# Designing a minibinder for a Ralstonia DUF3828 protein

The target is a DUF3828 domain-containing protein from Ralstonia.

Target sequence: MQTIHKPLTIFALLLTQSVYARDAIEHSIAQHASASTGIACPAADSPTFIQKFSEEEPIQKEFTQYTLERLQLDPKSQPEPSTVVRHLHRDQLRFPIIPSEQERANQMLEIQMDSASAGKASVTLTKLDTDYQVRYHFKKNGCWMLERIEDRSL

Starting binder sequence: MTREELRRLAEKFRRRGLPARLKDGALYVWYKGIFMRAKPGTPDFEYQLREIEERLREFERERERERER

Folding the sequences together gives this model.
Amino acid sequence: MQTIHKPLTIFALLLTQSVYARDAIEHSIAQHASASTGIACPAADSPTFIQKFSEEEPIQKEFTQYTLERLQLDPKSQPEPSTVVRHLHRDQLRFPIIPSEQERANQMLEIQMDSASAGKASVTLTKLDTDYQVRYHFKKNGCWMLERIEDRSL
Amino acid sequence: MTREELRRLAEKFRRRGLPARLKDGALYVWYKGIFMRAKPGTPDFEYQLREIEERLREFERERERERER
């Protein structure tokens, strides 16, 4: 009788360990509260915010404006390429919207801040030996948020 | 600020542990995968310089905590 119960006890302990590990991960995530939806702002300063924003897709999703302005070239326009401005809704955005440091290193990309003030910041993403250039504009309304992208790649 | 003063500032940041360079009359300082910028003669210069100093102090604090372990 007691030998039959021994395997069930061991199996139940393994299942509880899996649940315990998952609960610990969930508690760690839940401590990241925000001001808008109970999630804290990632940072007060723009360099630290932009670093976190580029590294963490959940931060990109949370801190990109619901309606994002995207400027890009229209290669089909005549007689020469012209600039087109689009207003993209959240469901039209694709993430990651900006490469991480590791992805930048792997693709020979570099990011430099262009400007910074208490309420606005911008960065330019470039690729060595190409005309690839994308500028990201951030604005602080409570928290820093991505508001506009200028894609000047050809 | 003079070109020589900007060059001395870049060297000061390098000695304190962050890569720094001059380009097109602007100071660039590396911080966690991003070049921060400060350009004399722009409205943002004093703000940008303060922001670089604050990030450098945070970098120094992190390094000190690591050495205490």

All structures and outcomes here are computed predictions, not laboratory measurements.

## Trial 1: Y47A

The predicted outcome of Y47A is a large loss of affinity. Y47, in the binder's second helix, lies against target A116, S117 and A118 and hydrogen bonds to the backbone of S117. With alanine there, the binder cannot be placed reliably on the target. A methyl group probably cannot replace the ring's broad surface or its hydroxyl, so we keep the starting sequence as the working design.

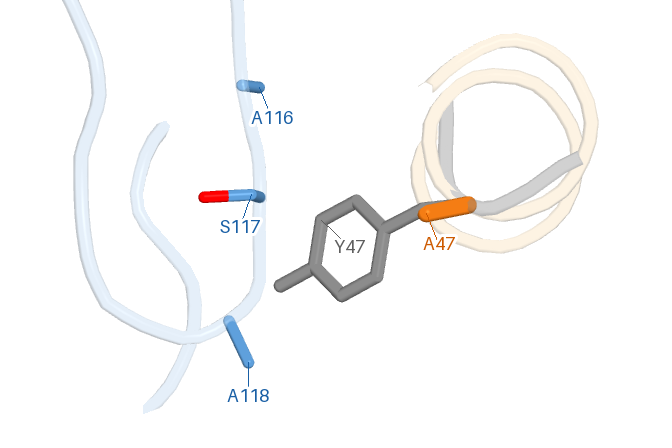
Y47A laid onto the earlier pose near target A116, S117 and A118, with the old side chain gray, the new one orange and target residues blue. The close-ups each come from a single predicted structure, whose polar contacts are dashed; some don't hold up in repeat predictions, and the text doesn't count them.

## Trial 2: E51K

With E51K in place, the binder is expected to bind much more weakly. E51 sits one helical turn beyond binder Y47 and rests against target P47, whereas the lysine variant has no dependable pose. The mutation reverses a charge, but the glutamate has no salt bridge with the target to lose, so the contacts leave the size of the effect unexplained.

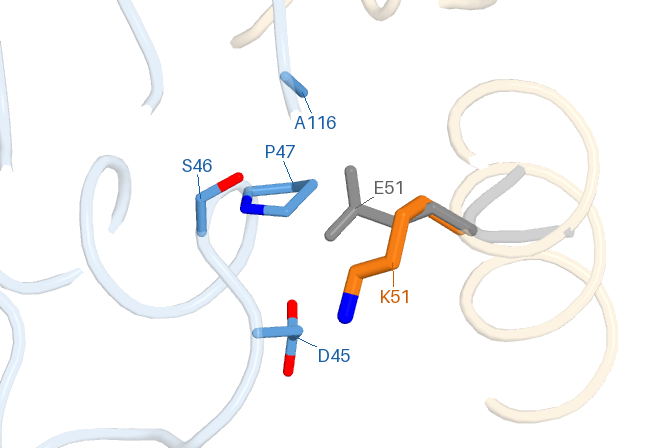
E51K laid onto the earlier pose near target D45, S46 and P47.

## Trial 3: F35D

The F35D mutation severely compromises predicted affinity. F35, in the binder's third strand, covers target E110 and Q112 while its backbone pairs with target I111 and M113. Aspartate preserves that pairing and still touches Q112, but loses contact with E110, and the salt bridge from binder R21 to E110 disappears. A plausible reading is that losing the ring uncovers this surface, while the added negative charge repels E110.

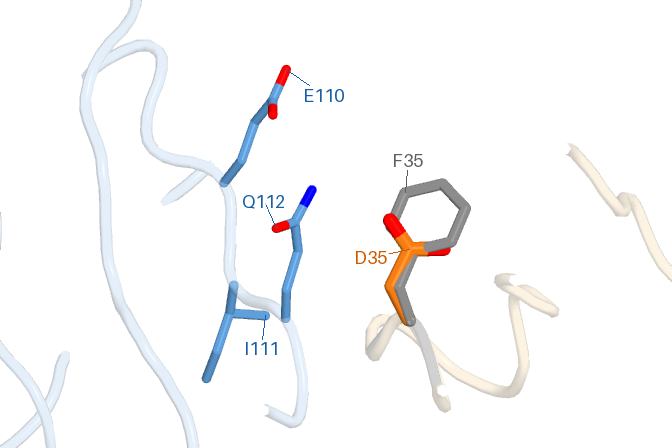
F35D with target E110, I111 and Q112.

## Trial 4: E51R

The binder bearing E51R is modelled to hold the target far less well than the working design. It adopts a different pose, in which the arginine finds no lasting partner to replace target P47. Both positive residues have now fared badly here, despite the nearby acidic D45 of the target. Perhaps they are too long, or they repel binder R55 one turn along the helix.

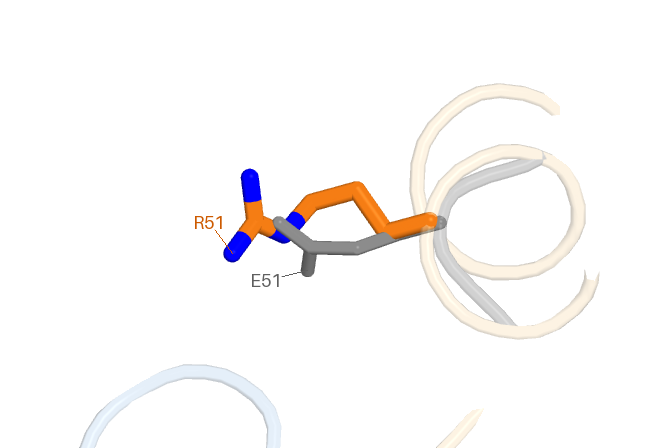
E51R with the old binder laid onto the new pose, where no target residue is close enough to be drawn.

## Trial 5: E51Y

E51Y is predicted to be much looser than the working design. A ring might seem a good partner for target P47, which the glutamate touches, yet the variant's placement is uncertain. Since tyrosine is neutral, positive charge cannot explain all the results at this position. Every replacement is larger than glutamate and removes its negative charge, and either change could matter.

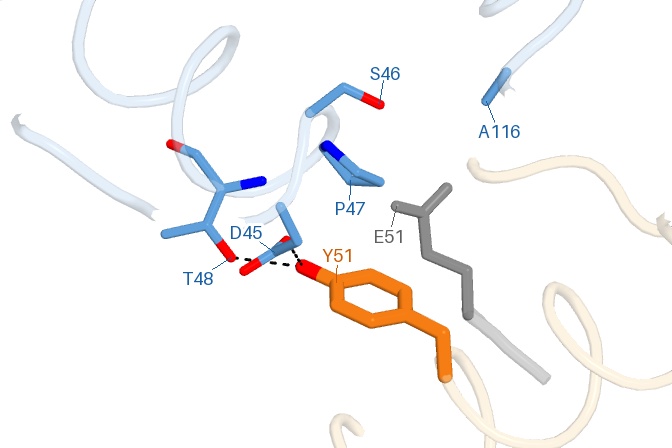
E51Y with target D45, S46, P47, T48 and A116.

## Trial 6: Q48N

For Q48N, the prediction is a steep drop in affinity. Q48, in the binder's second helix, only grazes target D114, S115 and A116. Asparagine keeps the amide but is one methylene shorter, and it brushes A116 alone. The extra reach of glutamine may matter, although such faint contacts do not account for so large an effect.

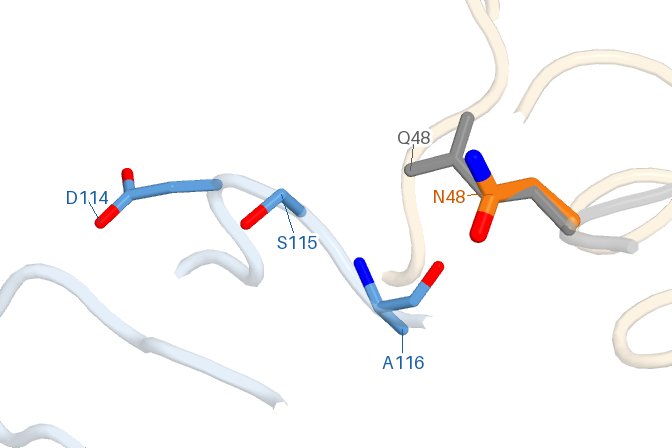
Q48N with target D114, S115 and A116.

## Trial 7: R55I

Once R55I is introduced, the binder is expected to bind far more poorly. From the second helix, binder R55 lies against target D45 and P47, forms a salt bridge with D45 and hydrogen bonds to target T48. Isoleucine retains only the contact with P47. Nonpolar packing alone seems insufficient at this site, where arginine supplies both length and a charged tip.

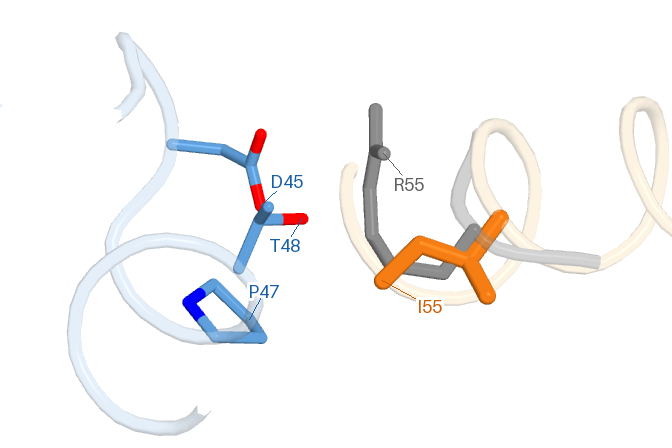
R55I with target D45, P47 and T48.

## Trial 8: F35W

The F35W mutation boosts predicted affinity. Like phenylalanine, tryptophan covers target E110 and Q112 and maintains the backbone pairing with target I111 and M113. It also gains a hydrogen bond to E110, presumably through its indole NH. An aromatic ring that can donate to the carboxylate appears to suit this polar surface, and F35W enters the working design.

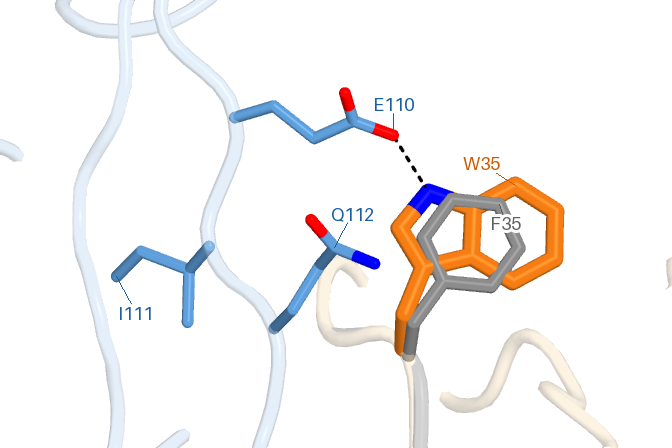
F35W with target E110, I111 and Q112.

## Trial 9: I34L

With I34L, the binder is modelled to stick less well than the working design. I34, in the binder's third strand, nestles against target I50, Q51, I111 and M113. Leucine gives up Q51 and picks up target P47 and Q112, while neighbouring binder W35 loses its backbone hydrogen bond to I111. The two isomers are similarly hydrophobic, so shape is the likely cause: isoleucine branches at the beta carbon, which tends to favor strand geometry.

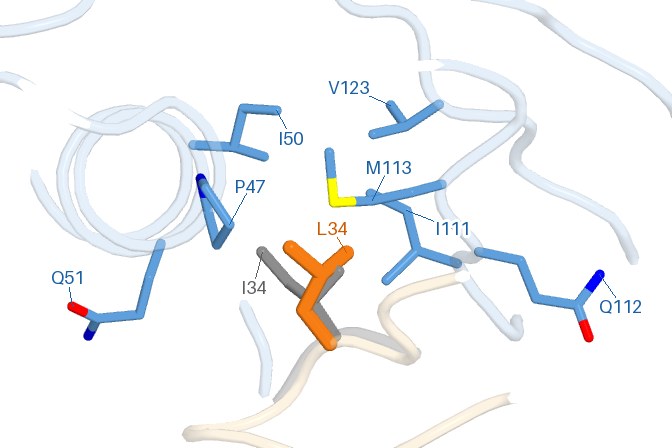
I34L with target P47, I50, Q51, I111, Q112 and M113.

## Trial 10: W35V

W35V comes out far looser than the working design in the prediction. It removes the binder's indole, which covers target E110 and Q112 and hydrogen bonds to E110, and no trustworthy pose emerges. Valine is normally comfortable in a strand, but that is apparently not enough here. Taken with the aspartate result, this suggests that position 35 needs a large aromatic face.

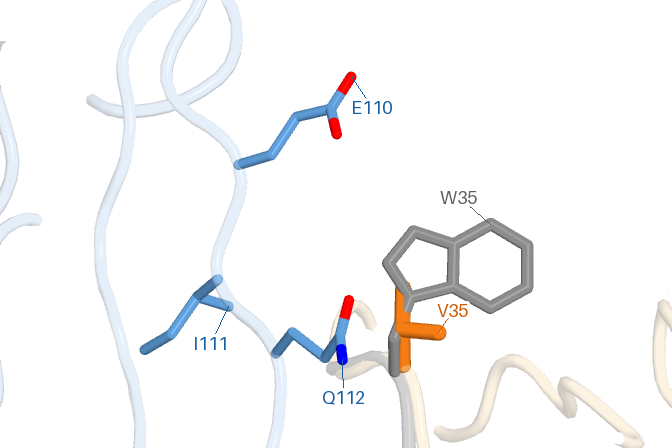
W35V with target E110, I111 and Q112.

## Trial 11: G33Y

The computed result of G33Y is a major loss of affinity. G33, in the loop before the binder's third strand, makes a backbone hydrogen bond to target R104. The tyrosine variant does not settle convincingly on the target. Glycine can adopt backbone angles that strain other residues, so tyrosine may distort the loop, or its ring may simply lack room.

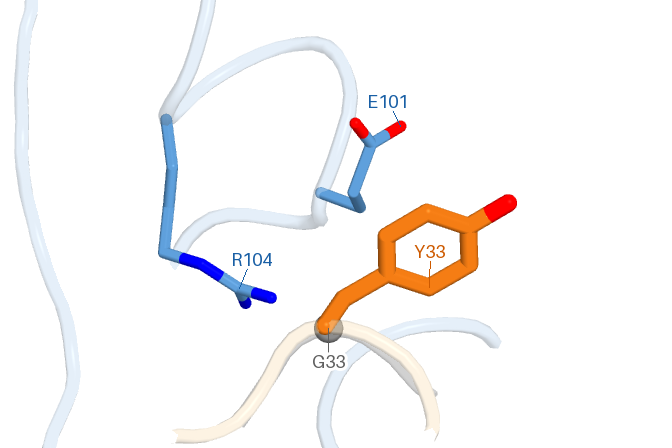
G33Y with target E101 and R104.

## Trial 12: R21Q

With R21Q in place, we expect weaker binding. R21, in the binder's first strand, forms a salt bridge with target E110, whereas the shorter, neutral glutamine makes no persistent target contact. A hydrogen bond appears elsewhere, between binder E51 and target S46, but it does not seem to compensate for the missing charge pair.

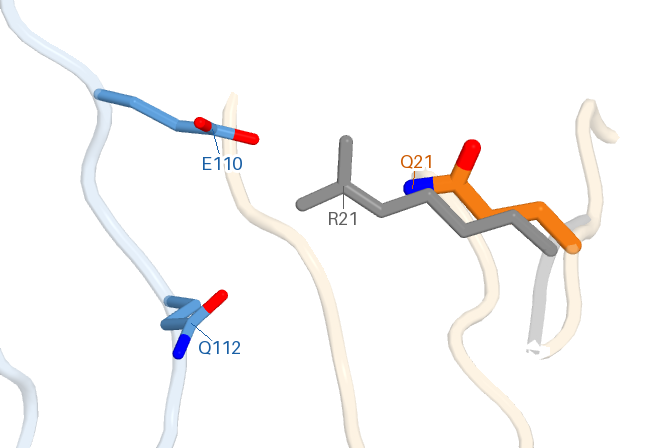
R21Q with target E110 and Q112.

## Trial 13: K32D

The K32D mutation sharply reduces predicted affinity. Binder K32 shares a loop with G33 and leans on target Q51, while the aspartate variant cannot be positioned with confidence. Aspartate is both shorter and oppositely charged, and this trial cannot separate those effects. The modest contact that lysine makes does not by itself explain the result.

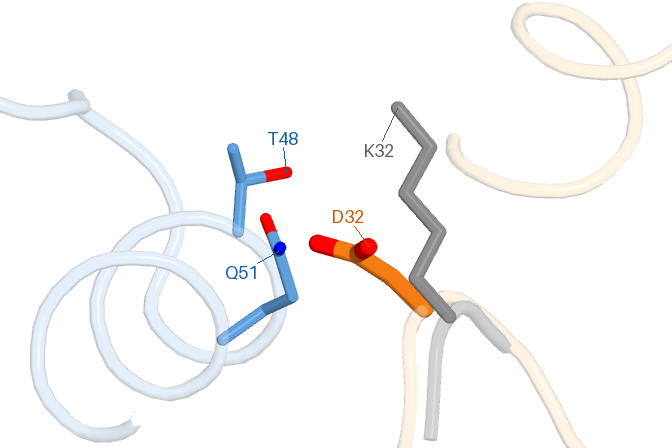
K32D laid onto the earlier pose near target T48 and Q51.

## Trial 14: R37V

The binder bearing R37V is predicted to hold the target better than the working design. R37, in the binder's third strand, touches target M113 and D114 and hydrogen bonds to the D114 backbone. Valine touches only M113, but other binder residues gain contacts: Y28 hydrogen bonds to target Q112, K39 takes over the bond to the D114 backbone, and D44 meets target S117.

A compact, strand-favoring side chain may let the surrounding surfaces fit together more closely. R37V joins F35W in the working design.

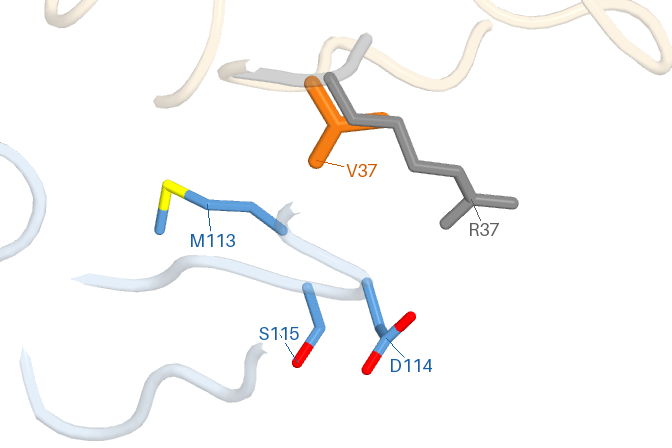
R37V with target M113, D114 and S115.

## Trial 15: V37W

V37W is computed to be looser than the working design. Tryptophan reaches beyond target M113 to D114 and S115, but at a cost elsewhere. Binder Y28 loses its hydrogen bond to target Q112, binder I34 loses contact with target I111, and binder M36 with target M113. As with arginine, a large side chain here may touch more of the target while keeping its neighbours from fitting well.

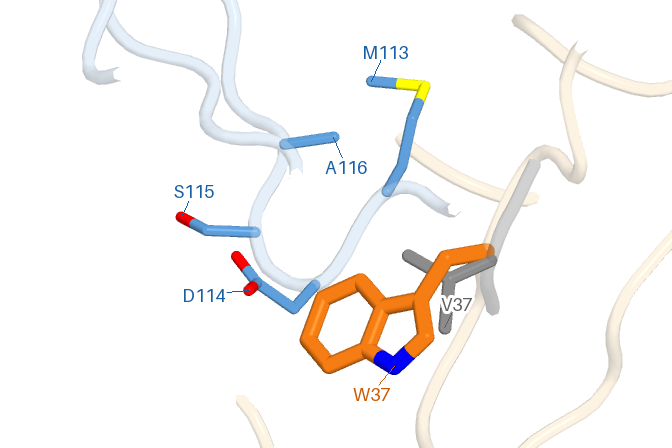
V37W with target M113, D114, S115 and A116.

## Trial 16: K39P

The predicted effect of K39P is a large fall in affinity. K39, in the loop after the binder's third strand, hydrogen bonds to the backbone of target D114, while proline has no stable target contact. Binder D44 also loses target S117, and binder Q48 loses a hydrogen bond it makes in the working design to the backbone of target A116. Binder R55 regains its bond to target T48, apparently without compensating. Proline cannot donate a hydrogen bond, and its rigidity may also reshape the loop.

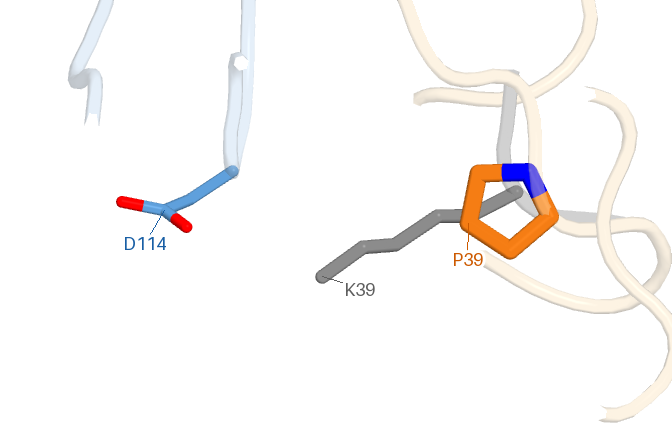
K39P with target D114.

## The resulting design

The best design carries F35W and R37V. Its modelled interface is confident, and it is predicted to bind far better than the starting design.

Final binder sequence: MTREELRRLAEKFRRRGLPARLKDGALYVWYKGIWMVAKPGTPDFEYQLREIEERLREFERERERERER

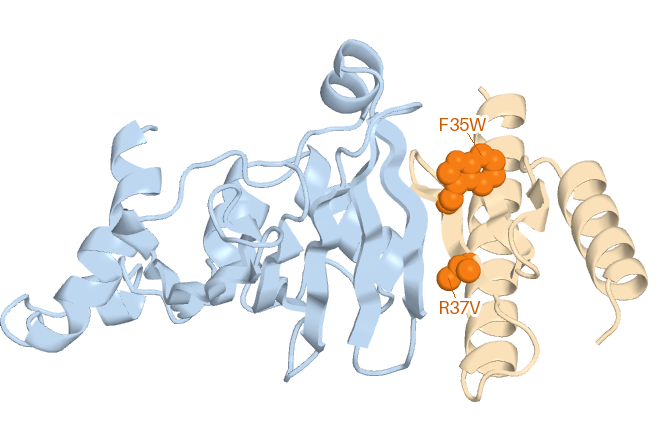
The whole final complex, with the target pale blue, the binder pale orange and the side chains that differ from the start as orange spheres.

## What this target wants from a binder

The predictions favor a binder strand that pairs its backbone with target I111 and M113. Along it, they prefer isoleucine at 34 against the hydrophobic patch of target I50, I111 and M113, a large aromatic at 35, ideally tryptophan bonding to target E110, and a compact valine at 37. Binder M36, against target P47 and M113, and Y28, bonded to target Q112, also contribute contacts but are untested.

Around that strand, the predictions favor arginines at binder 21 and 55 to pair with target E110 and D45, glycine at 33 beside target R104, and lysines at 32 and 39 to reach target Q51 and the D114 backbone. In the binder's second helix, they favor tyrosine at 47 along target A116 to A118, glutamine at 48 by target A116, and glutamate at 51 against target P47.

The changes to avoid, on these predictions, are small or acidic residues at binder 35, leucine at 34, bulk at 33 or 37, larger basic or aromatic residues at 51, aspartate at 32, proline at 39, shortening 47 or 48, and removing either salt bridge.